The N-terminal domain of the ribosomal protein uS12 methylthiotransferase RimO posed a problem of mixed chemistry. At the site studied, helices and loops placed aliphatic and aromatic side chains among glutamates and arginines, so a partner had to cover nonpolar surface without leaving charges buried and unpaired. The partner was an antibody Fv, examined as a ranked series of mutants. All structures and outcomes came from computation, not experiment.

Target: ATIAVTHLGCEKNRIDTEHMLGLLAQAGYQIDSDEDKAEYVLVNTCSFIGPARTESVRTLVNLAEQGKKIIIAGCLPQMFRDELLKEIPEAVAIVGTGDYHRIVEVVERSRT

Starting antibody: VH: QITLKESGPTLVKPTQTLTLTCTVSGFDLTDWNVHWIRQPPGKALEWLGVIDYDGGTNYNAAFMSRLTITKDNSKNQVVLTMNNMDPVDTATYYCARESILTGDPGYWGQGTLVTVSS VL: DIQMTQSPSSLSASVGDRVTITCKASQDISDDLAWYQQKPGKAPKLLIYDAKHRITGVPDRFSGSGYGTDFTFTISSLQPEDIATYFCQQDHEEPMTFGQGTKLEIK

A model of the two together, with the target as the first chain:
Amino acid sequence: ATIAVTHLGCEKNRIDTEHMLGLLAQAGYQIDSDEDKAEYVLVNTCSFIGPARTESVRTLVNLAEQGKKIIIAGCLPQMFRDELLKEIPEAVAIVGTGDYHRIVEVVERSRT
Amino acid sequence: QITLKESGPTLVKPTQTLTLTCTVSGFDLTDWNVHWIRQPPGKALEWLGVIDYDGGTNYNAAFMSRLTITKDNSKNQVVLTMNNMDPVDTATYYCARESILTGDPGYWGQGTLVTVSS
Amino acid sequence: DIQMTQSPSSLSASVGDRVTITCKASQDISDDLAWYQQKPGKAPKLLIYDAKHRITGVPDRFSGSGYGTDFTFTISSLQPEDIATYFCQQDHEEPMTFGQGTKLEIK
Repeated sequence: ATIAVTHLGCEKNRIDTEHMLGLLAQAGYQIDSDEDKAEYVLVNTCSFIGPARTESVRTLVNLAEQGKKIIIAGCLPQMFRDELLKEIPEAVAIVGTGDYHRIVEVVERSRT
Repeated sequence: QITLKESGPTLVKPTQTLTLTCTVSGFDLTDWNVHWIRQPPGKALEWLGVIDYDGGTNYNAAFMSRLTITKDNSKNQVVLTMNNMDPVDTATYYCARESILTGDPGYWGQGTLVTVSS
Repeated sequence: DIQMTQSPSSLSASVGDRVTITCKASQDISDDLAWYQQKPGKAPKLLIYDAKHRITGVPDRFSGSGYGTDFTFTISSLQPEDIATYFCQQDHEEPMTFGQGTKLEIK
């Protein structure tokens, strides 16, 4: 399966994203810079609070409209996670900051 | 579960000040904007104003001379104060939180009817 | 302020009918339009945002379309529980403003 990435937010977000992409590539996933062609899109964001929320949510909705399966990475309060997963069913997984090493497991689980 | 509940007096005399409290549960006021919106009987909803997650406020110009919105994040309370009430201010008053998907009010309190009469 | 004008103001239809309500903005609001359902004595319920997107849990029979100034809300097959007042709302600029509502009744 092909995975693209969308970066939202801070510089730490980019470093974590590169780590996760490395693990996915080692597991045999094809990483593609072209979001239009990828089946999965990894969205790494620092926050869904205040002005950043609108940008982040609009990005997720746009990807969902394209039929993408979305993996969200970041540190989110549990209640925010529950509401987000309920409202955007194309968001098939959320990976917390302490769980980036599990990204392959999370993606494999979402495919079954 | 996200809930909002308006409380305060149901009868106010003309010229008096109305104070309504919105008590919220299931989300943090430091993360979300909360709006006040009213509905006069049989008429369209009217947006009164908003208090932002960081405490900033914006008011509808039609009401801003007599309207104040404040909050206490630790008490989960948002307070509407409206001075110089008039019978035309008779309405059901709602507080509402924005939907995660949009800036539109997605979670509403049950509303409280405030009647302004002598 | 942006004025929102709905048509019709009231409407009576039978179960199973297709119902259409329109909303016109006094200026271009792109797709920044929401639709609400309000049952008597209850708070409004958000059904549609950004003109066409259903909130999760809203039945498929509810849909919206439009862009700019002219917007349409449709119930494809009216059900008894759909008795309510429906109204549009713009969030393109402050103050957000609401249509006057369309009261929907079952024959």

Numbering is sequential along each chain. Antibody residues are labelled heavy or light, and all others are the target's.

The first mutant was heavy E98L+Y107W. In CDR-H3, heavy Glu98 had formed a salt bridge with target Arg53, while heavy Tyr107 had lain against Glu83 and hydrogen-bonded to it. The mutant was predicted to bind less well than the starting design. No reliable complex emerged, although the loss of polar pairing was a plausible cause.

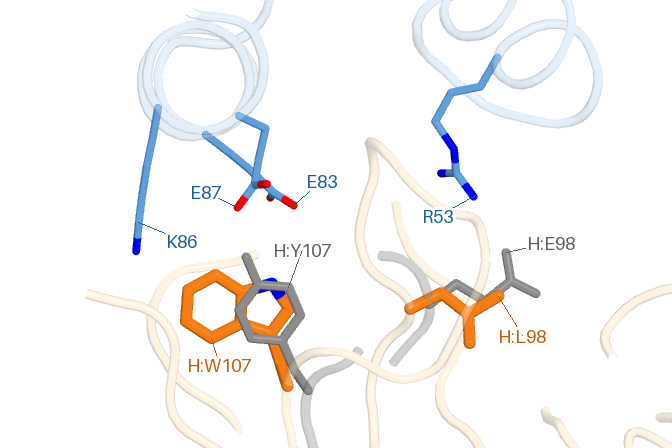
Heavy E98L+Y107W near target Arg53, Glu83 and Glu87, with old side chains gray, new ones orange and target residues blue. Here and below, any dashes link polar atoms that lie close in one sampled model; the discussion ignores those that don't recur across predictions.

In heavy Y53H + light H53R, the CDR-H2 tyrosine had covered Ile49, Gly50 and Pro51, and the CDR-L2 histidine had touched Val61 and hydrogen-bonded to Glu65. This mutant performed better in the predictions and became the best design so far. Heavy His53 touched only Ile49, but light Arg53 kept Val61, hydrogen-bonded to Asn62 and formed a salt bridge with Glu65. A long cation probably suited that stretch of helix.

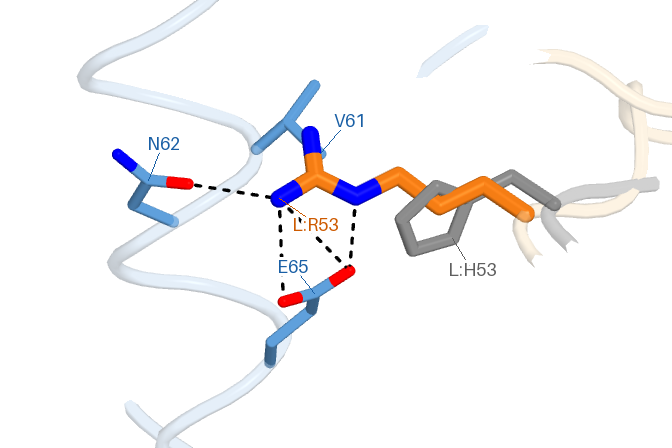
Light H53R beside target Val61, Asn62 and Glu65.

Heavy H53V + light R53Y replaced the histidine on Ile49 and the arginine spanning Val61, Asn62 and Glu65. The pair greatly hindered predicted binding and gave no dependable pose. Tyrosine lacks the charge for a salt bridge, which may have contributed.

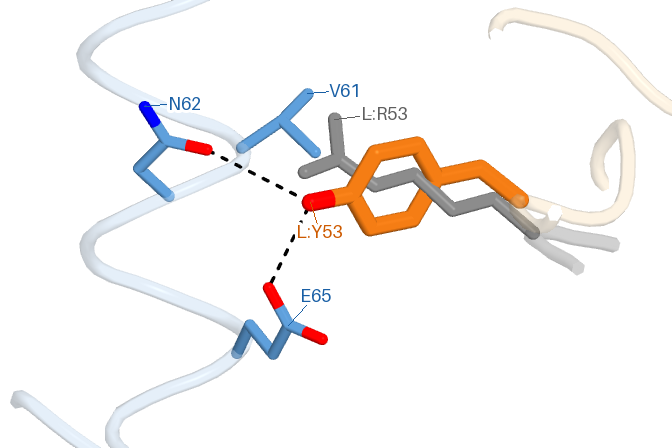
Light R53Y with target Val61, Asn62 and Glu65.

Heavy L101Y + light R53N altered the same arginine and a CDR-H3 leucine resting on Glu87 and Ile88. Computed binding fell far short of the best design so far, and the antibody could not be placed with confidence. A short, neutral asparagine was presumably a poor partner for Glu65, though the bulkier tyrosine may have shared the blame.

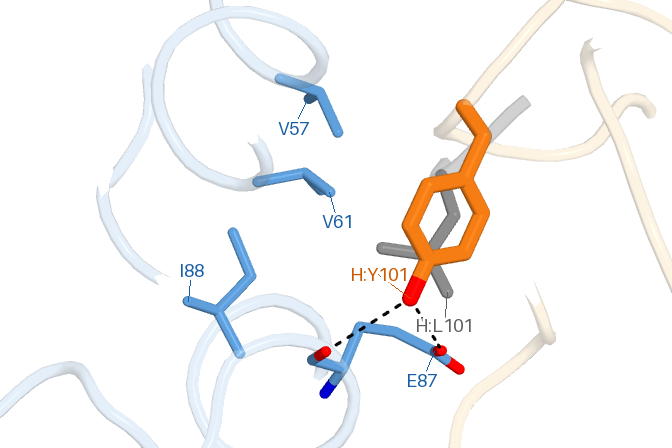
Heavy L101Y among target Val57, Val61, Glu87 and Ile88.

Light R53Y+T56D changed two CDR-L2 residues, the arginine paired with Glu65 and a threonine that touched Glu87 and hydrogen-bonded to its backbone. The mutant was predicted to perform far worse. Its geometry remained uncertain, but removing a cation and adding an anion near glutamates would be expected to cost attraction.

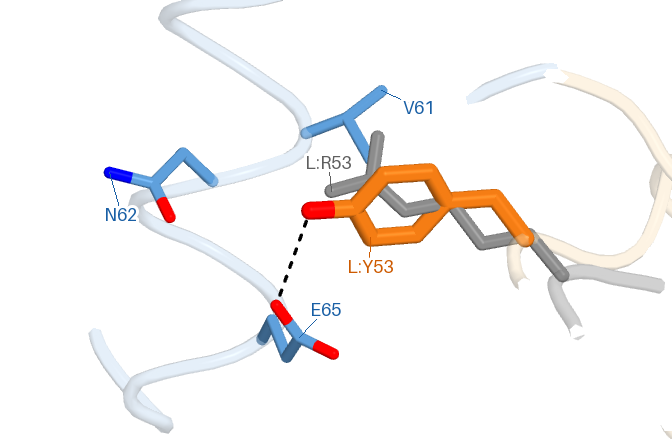
Light R53Y facing target Val61, Asn62 and Glu65.

Heavy D31T+Y107R followed. Heavy Asp31, in CDR-H1, had touched Phe80 and hydrogen-bonded through its backbone to target Arg53, while heavy Tyr107 had bonded to Glu83. The mutations hindered modelled binding. Heavy Thr31 met Met79 instead, and heavy Arg107 found no stable partner. New packing elsewhere apparently failed to repay the lost hydrogen bonds.

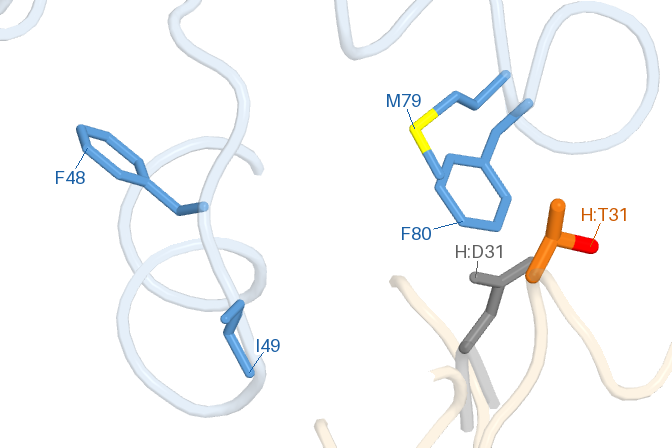
Heavy D31T near target Phe48, Ile49, Met79 and Phe80.

Heavy H53Y alone restored tyrosine where histidine touched Ile49. It roughly matched the best design so far in predicted binding and was not retained. The ring lay on Gly50. Since the two residues seemed interchangeable here, the earlier gain could be assigned to light H53R.

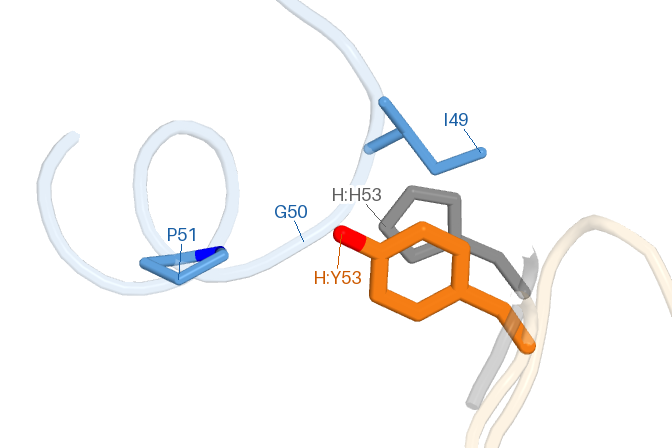
Heavy H53Y beside target Ile49, Gly50 and Pro51.

Heavy I100V+L101F shortened an isoleucine contacting Phe80, Glu83 and Glu87 and enlarged the leucine on Glu87 and Ile88. This mutant performed far worse in the calculations. With no trustworthy pose, lost packing at the first position could not be distinguished from crowding at the second.

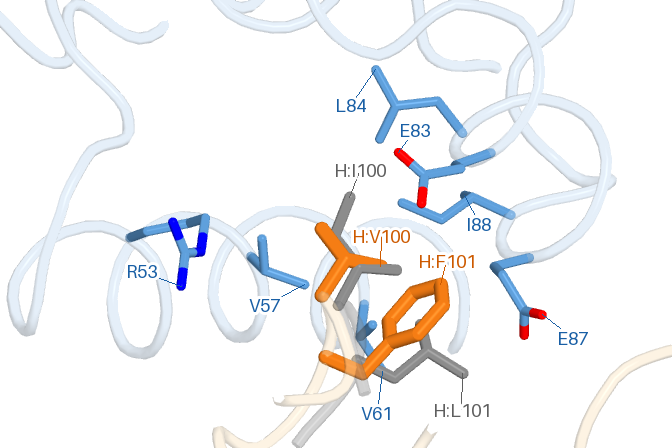
Heavy I100V+L101F amid target Val57, Glu83, Leu84, Glu87 and Ile88.

In heavy W32Y+H53Y, the CDR-H1 tryptophan had rested against target Arg53 and Phe80, and the histidine against Ile49. The combination weakened predicted binding. Heavy Tyr53 covered Ile49 and Gly50, but heavy Tyr32 only grazed target Arg53, Phe80 and Glu83. Because heavy H53Y alone had been neutral, the smaller ring at heavy 32 was the likely cause.

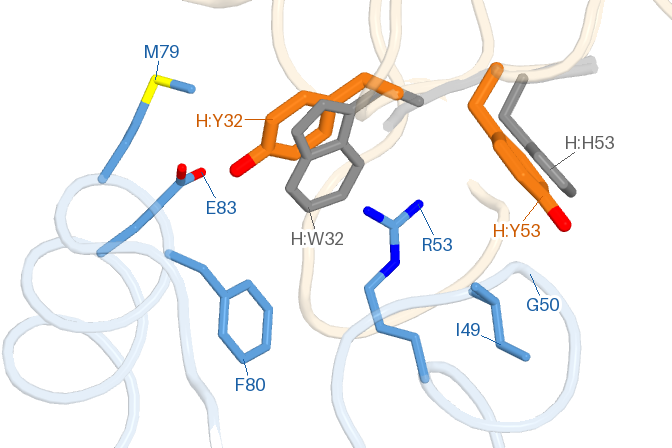
Heavy W32Y+H53Y with target Ile49, Gly50, Arg53, Phe80 and Glu83.

Heavy I100F + light K52R replaced the isoleucine on Phe80, Glu83 and Glu87 and a CDR-L2 lysine with no lasting contact. The mutant was predicted to outperform the best design so far and took its place. Heavy Phe100 kept the isoleucine's partners and added target Arg53, Val57, Leu76 and Leu84, while light Arg52 formed a salt bridge with Glu65. Fuller packing between the helices, the new ion pair or both probably outweighed some lost CDR-H1 contacts.

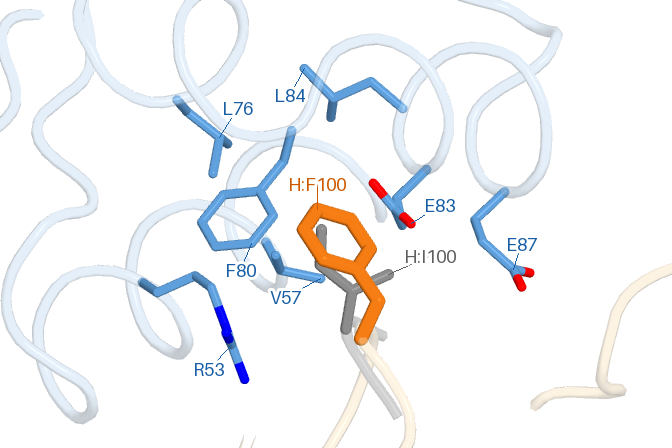
Heavy I100F among target Arg53, Val57, Leu76, Phe80 and Leu84.

Heavy F100L then put leucine in place of that widely contacting ring. The mutant performed worse in the predictions. Heavy Leu100 held target Arg53, Val57, Glu83 and Leu84 but missed Leu76, Phe80 and Glu87. Although the CDR-H1 contacts returned, the aromatic ring seemed to fill this space better.

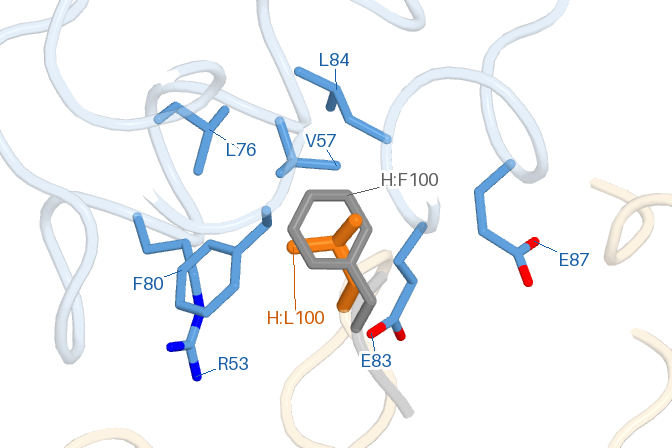
Heavy F100L with target Val57, Leu76, Phe80, Leu84 and Glu87.

Heavy G103P changed a CDR-H3 glycine that had no persistent contact with the target. It helped predicted binding and was carried forward. Heavy Pro103 lay against Thr54, and heavy Asp31 and heavy Trp32 regained their contacts with target Arg53. Besides adding surface, proline may have steadied the loop by restricting its backbone.

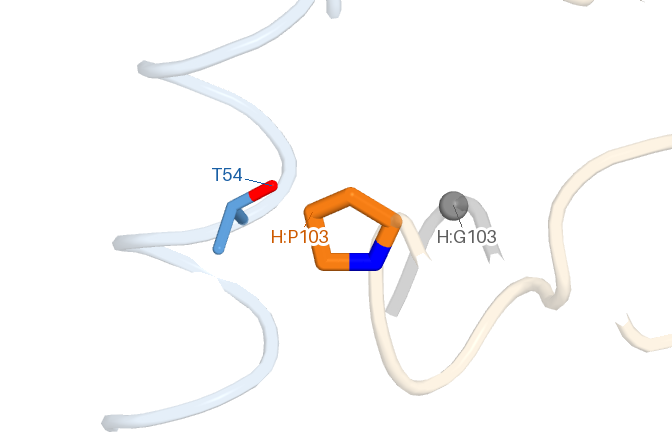
Heavy G103P next to target Thr54.

On this background, heavy H53Y again replaced the histidine touching Ile49. Computed binding was about level with the best design so far, which stayed unchanged. Tyrosine reached Gly50 as well as Ile49, but the extra contact seemed worth little.

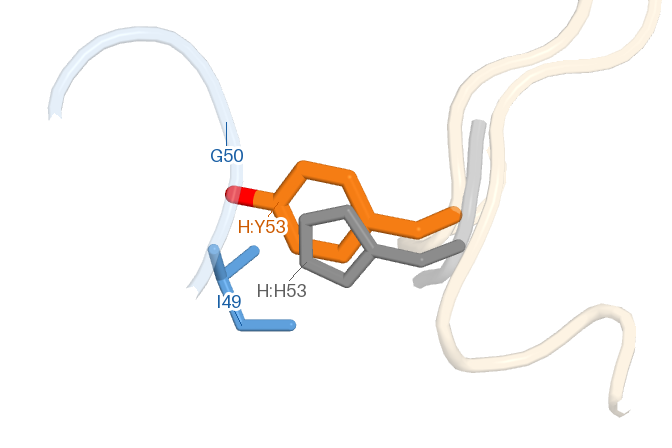
Heavy H53Y alongside target Ile49 and Gly50.

Heavy L101Y + light T56I altered two neighbours of Glu87, the leucine that leaned on it and the threonine that hydrogen-bonded to it. The mutant was predicted to perform worse. Heavy Tyr101 touched Val57 and hydrogen-bonded to Glu87, while light Ile56 merely packed against Glu87 and Pro89. Heavy Phe100 lost target Arg53, Leu76 and Phe80, so disturbed packing or the missing threonine hydroxyl may have outweighed the gains.

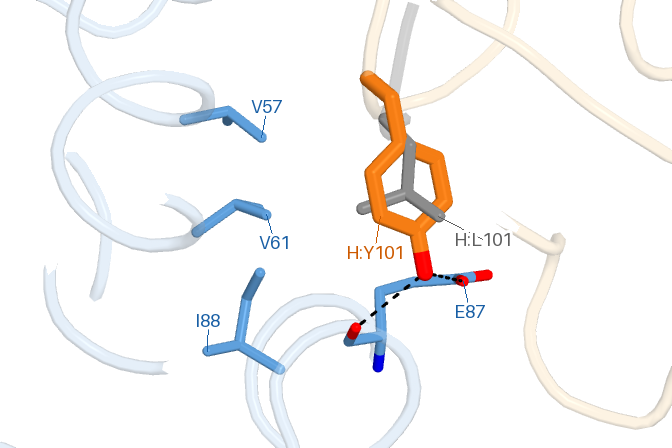
Heavy L101Y near target Val57, Val61, Glu87 and Ile88.

In heavy D31M+H53Y, the aspartate had contacted Phe80 and target Arg53, and the histidine Ile49. The pair improved modelled binding, and both mutations were kept. Heavy Met31 preserved the backbone hydrogen bond to target Arg53 and settled against Phe48, Ile49 and Met79, while heavy Tyr53 covered Ile49 and Gly50. As the tyrosine alone had been neutral, the gain probably came from matching a flexible, nonpolar methionine to a hydrophobic patch.

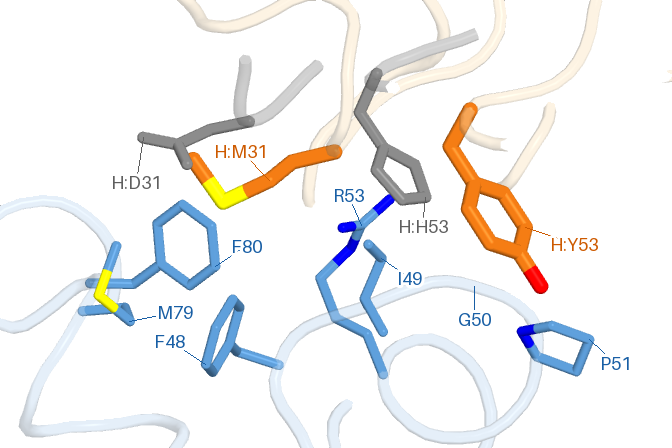
Heavy D31M+H53Y with target Phe48, Ile49, Gly50, Arg53 and Met79.

Heavy L101Y + light Y49I replaced the leucine on Glu87 and a framework tyrosine that just brushed Val61. Predicted binding dropped far below that of the best design so far. Heavy Tyr101 reached Val57 and Val61 and hydrogen-bonded to Glu87, but light Ile49 made no lasting contact and heavy Pro103 left Thr54. These changes did not readily explain so large a loss.

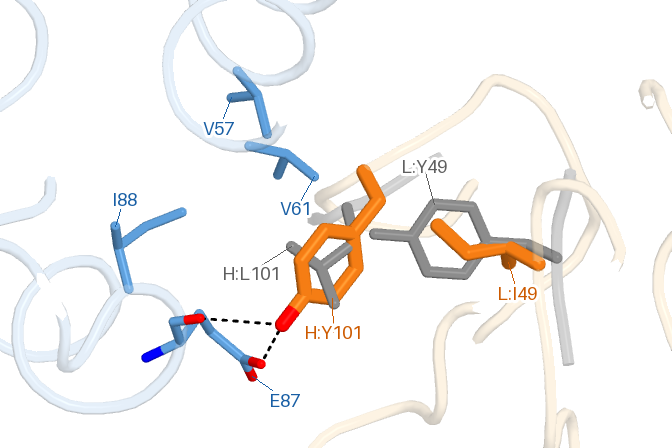
Heavy L101Y + light Y49I near target Val57, Val61, Glu87 and Ile88.

Heavy Y53W + light R53I exchanged the tyrosine over Ile49 and Gly50 and the arginine engaging Val61, Asn62 and Glu65. The mutant performed far worse in the calculations. Heavy Trp53 retained only Ile49, and light Ile53 only Val61. Losing the arginine's hydrogen bond and salt bridge was the likelier cause, although the two mutations were not separated.

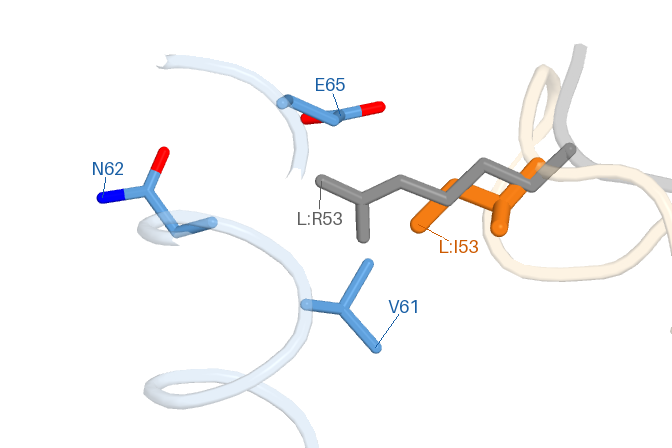
Light R53I beside target Val61, Asn62 and Glu65.

The best design overall carried heavy D31M+I100F+G103P and light K52R+H53R, with heavy Tyr53 as at the start. Its interface was modelled with confidence, and it was predicted to bind far better than the starting antibody.

Final antibody: VH: QITLKESGPTLVKPTQTLTLTCTVSGFDLTMWNVHWIRQPPGKALEWLGVIDYDGGTNYNAAFMSRLTITKDNSKNQVVLTMNNMDPVDTATYYCARESFLTPDPGYWGQGTLVTVSS VL: DIQMTQSPSSLSASVGDRVTITCKASQDISDDLAWYQQKPGKAPKLLIYDARRRITGVPDRFSGSGYGTDFTFTISSLQPEDIATYFCQQDHEEPMTFGQGTKLEIK

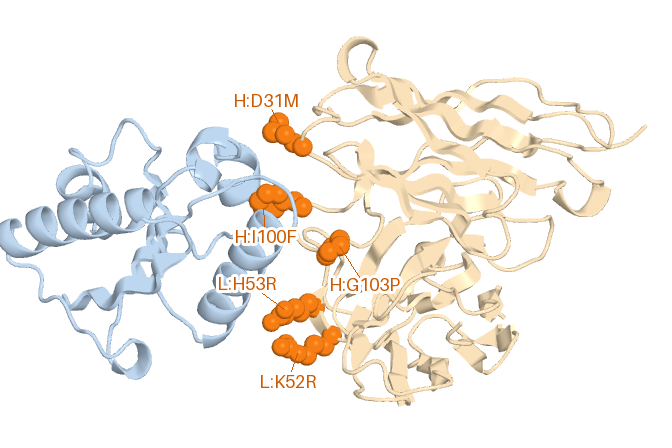
The whole final complex, with the target pale blue, the antibody pale orange and side chains that differ from the start as orange spheres.

For this target, the predictions favored nonpolar packing flanked by complementary charges. The packing called for phenylalanine at heavy 100 between the helices, methionine at heavy 31 on Phe48, Ile49 and Met79, tryptophan at heavy 32 on Phe80, and proline at heavy 103 against Thr54. Histidine and tyrosine served about equally at heavy 53. The preferred design set arginines at light 52 and 53 against Glu65, paired heavy Glu98 with target Arg53 and light Asp50 with Arg58, and offered Glu87 a hydrogen bond from light Thr56.

The predictions disfavored smaller side chains at heavy 32 and 100. They also went against every mutant that removed light Arg53, put an aromatic ring at heavy 101, or replaced heavy Glu98, heavy Tyr107 or light Thr56, although each of those changes was seen only alongside a second mutation.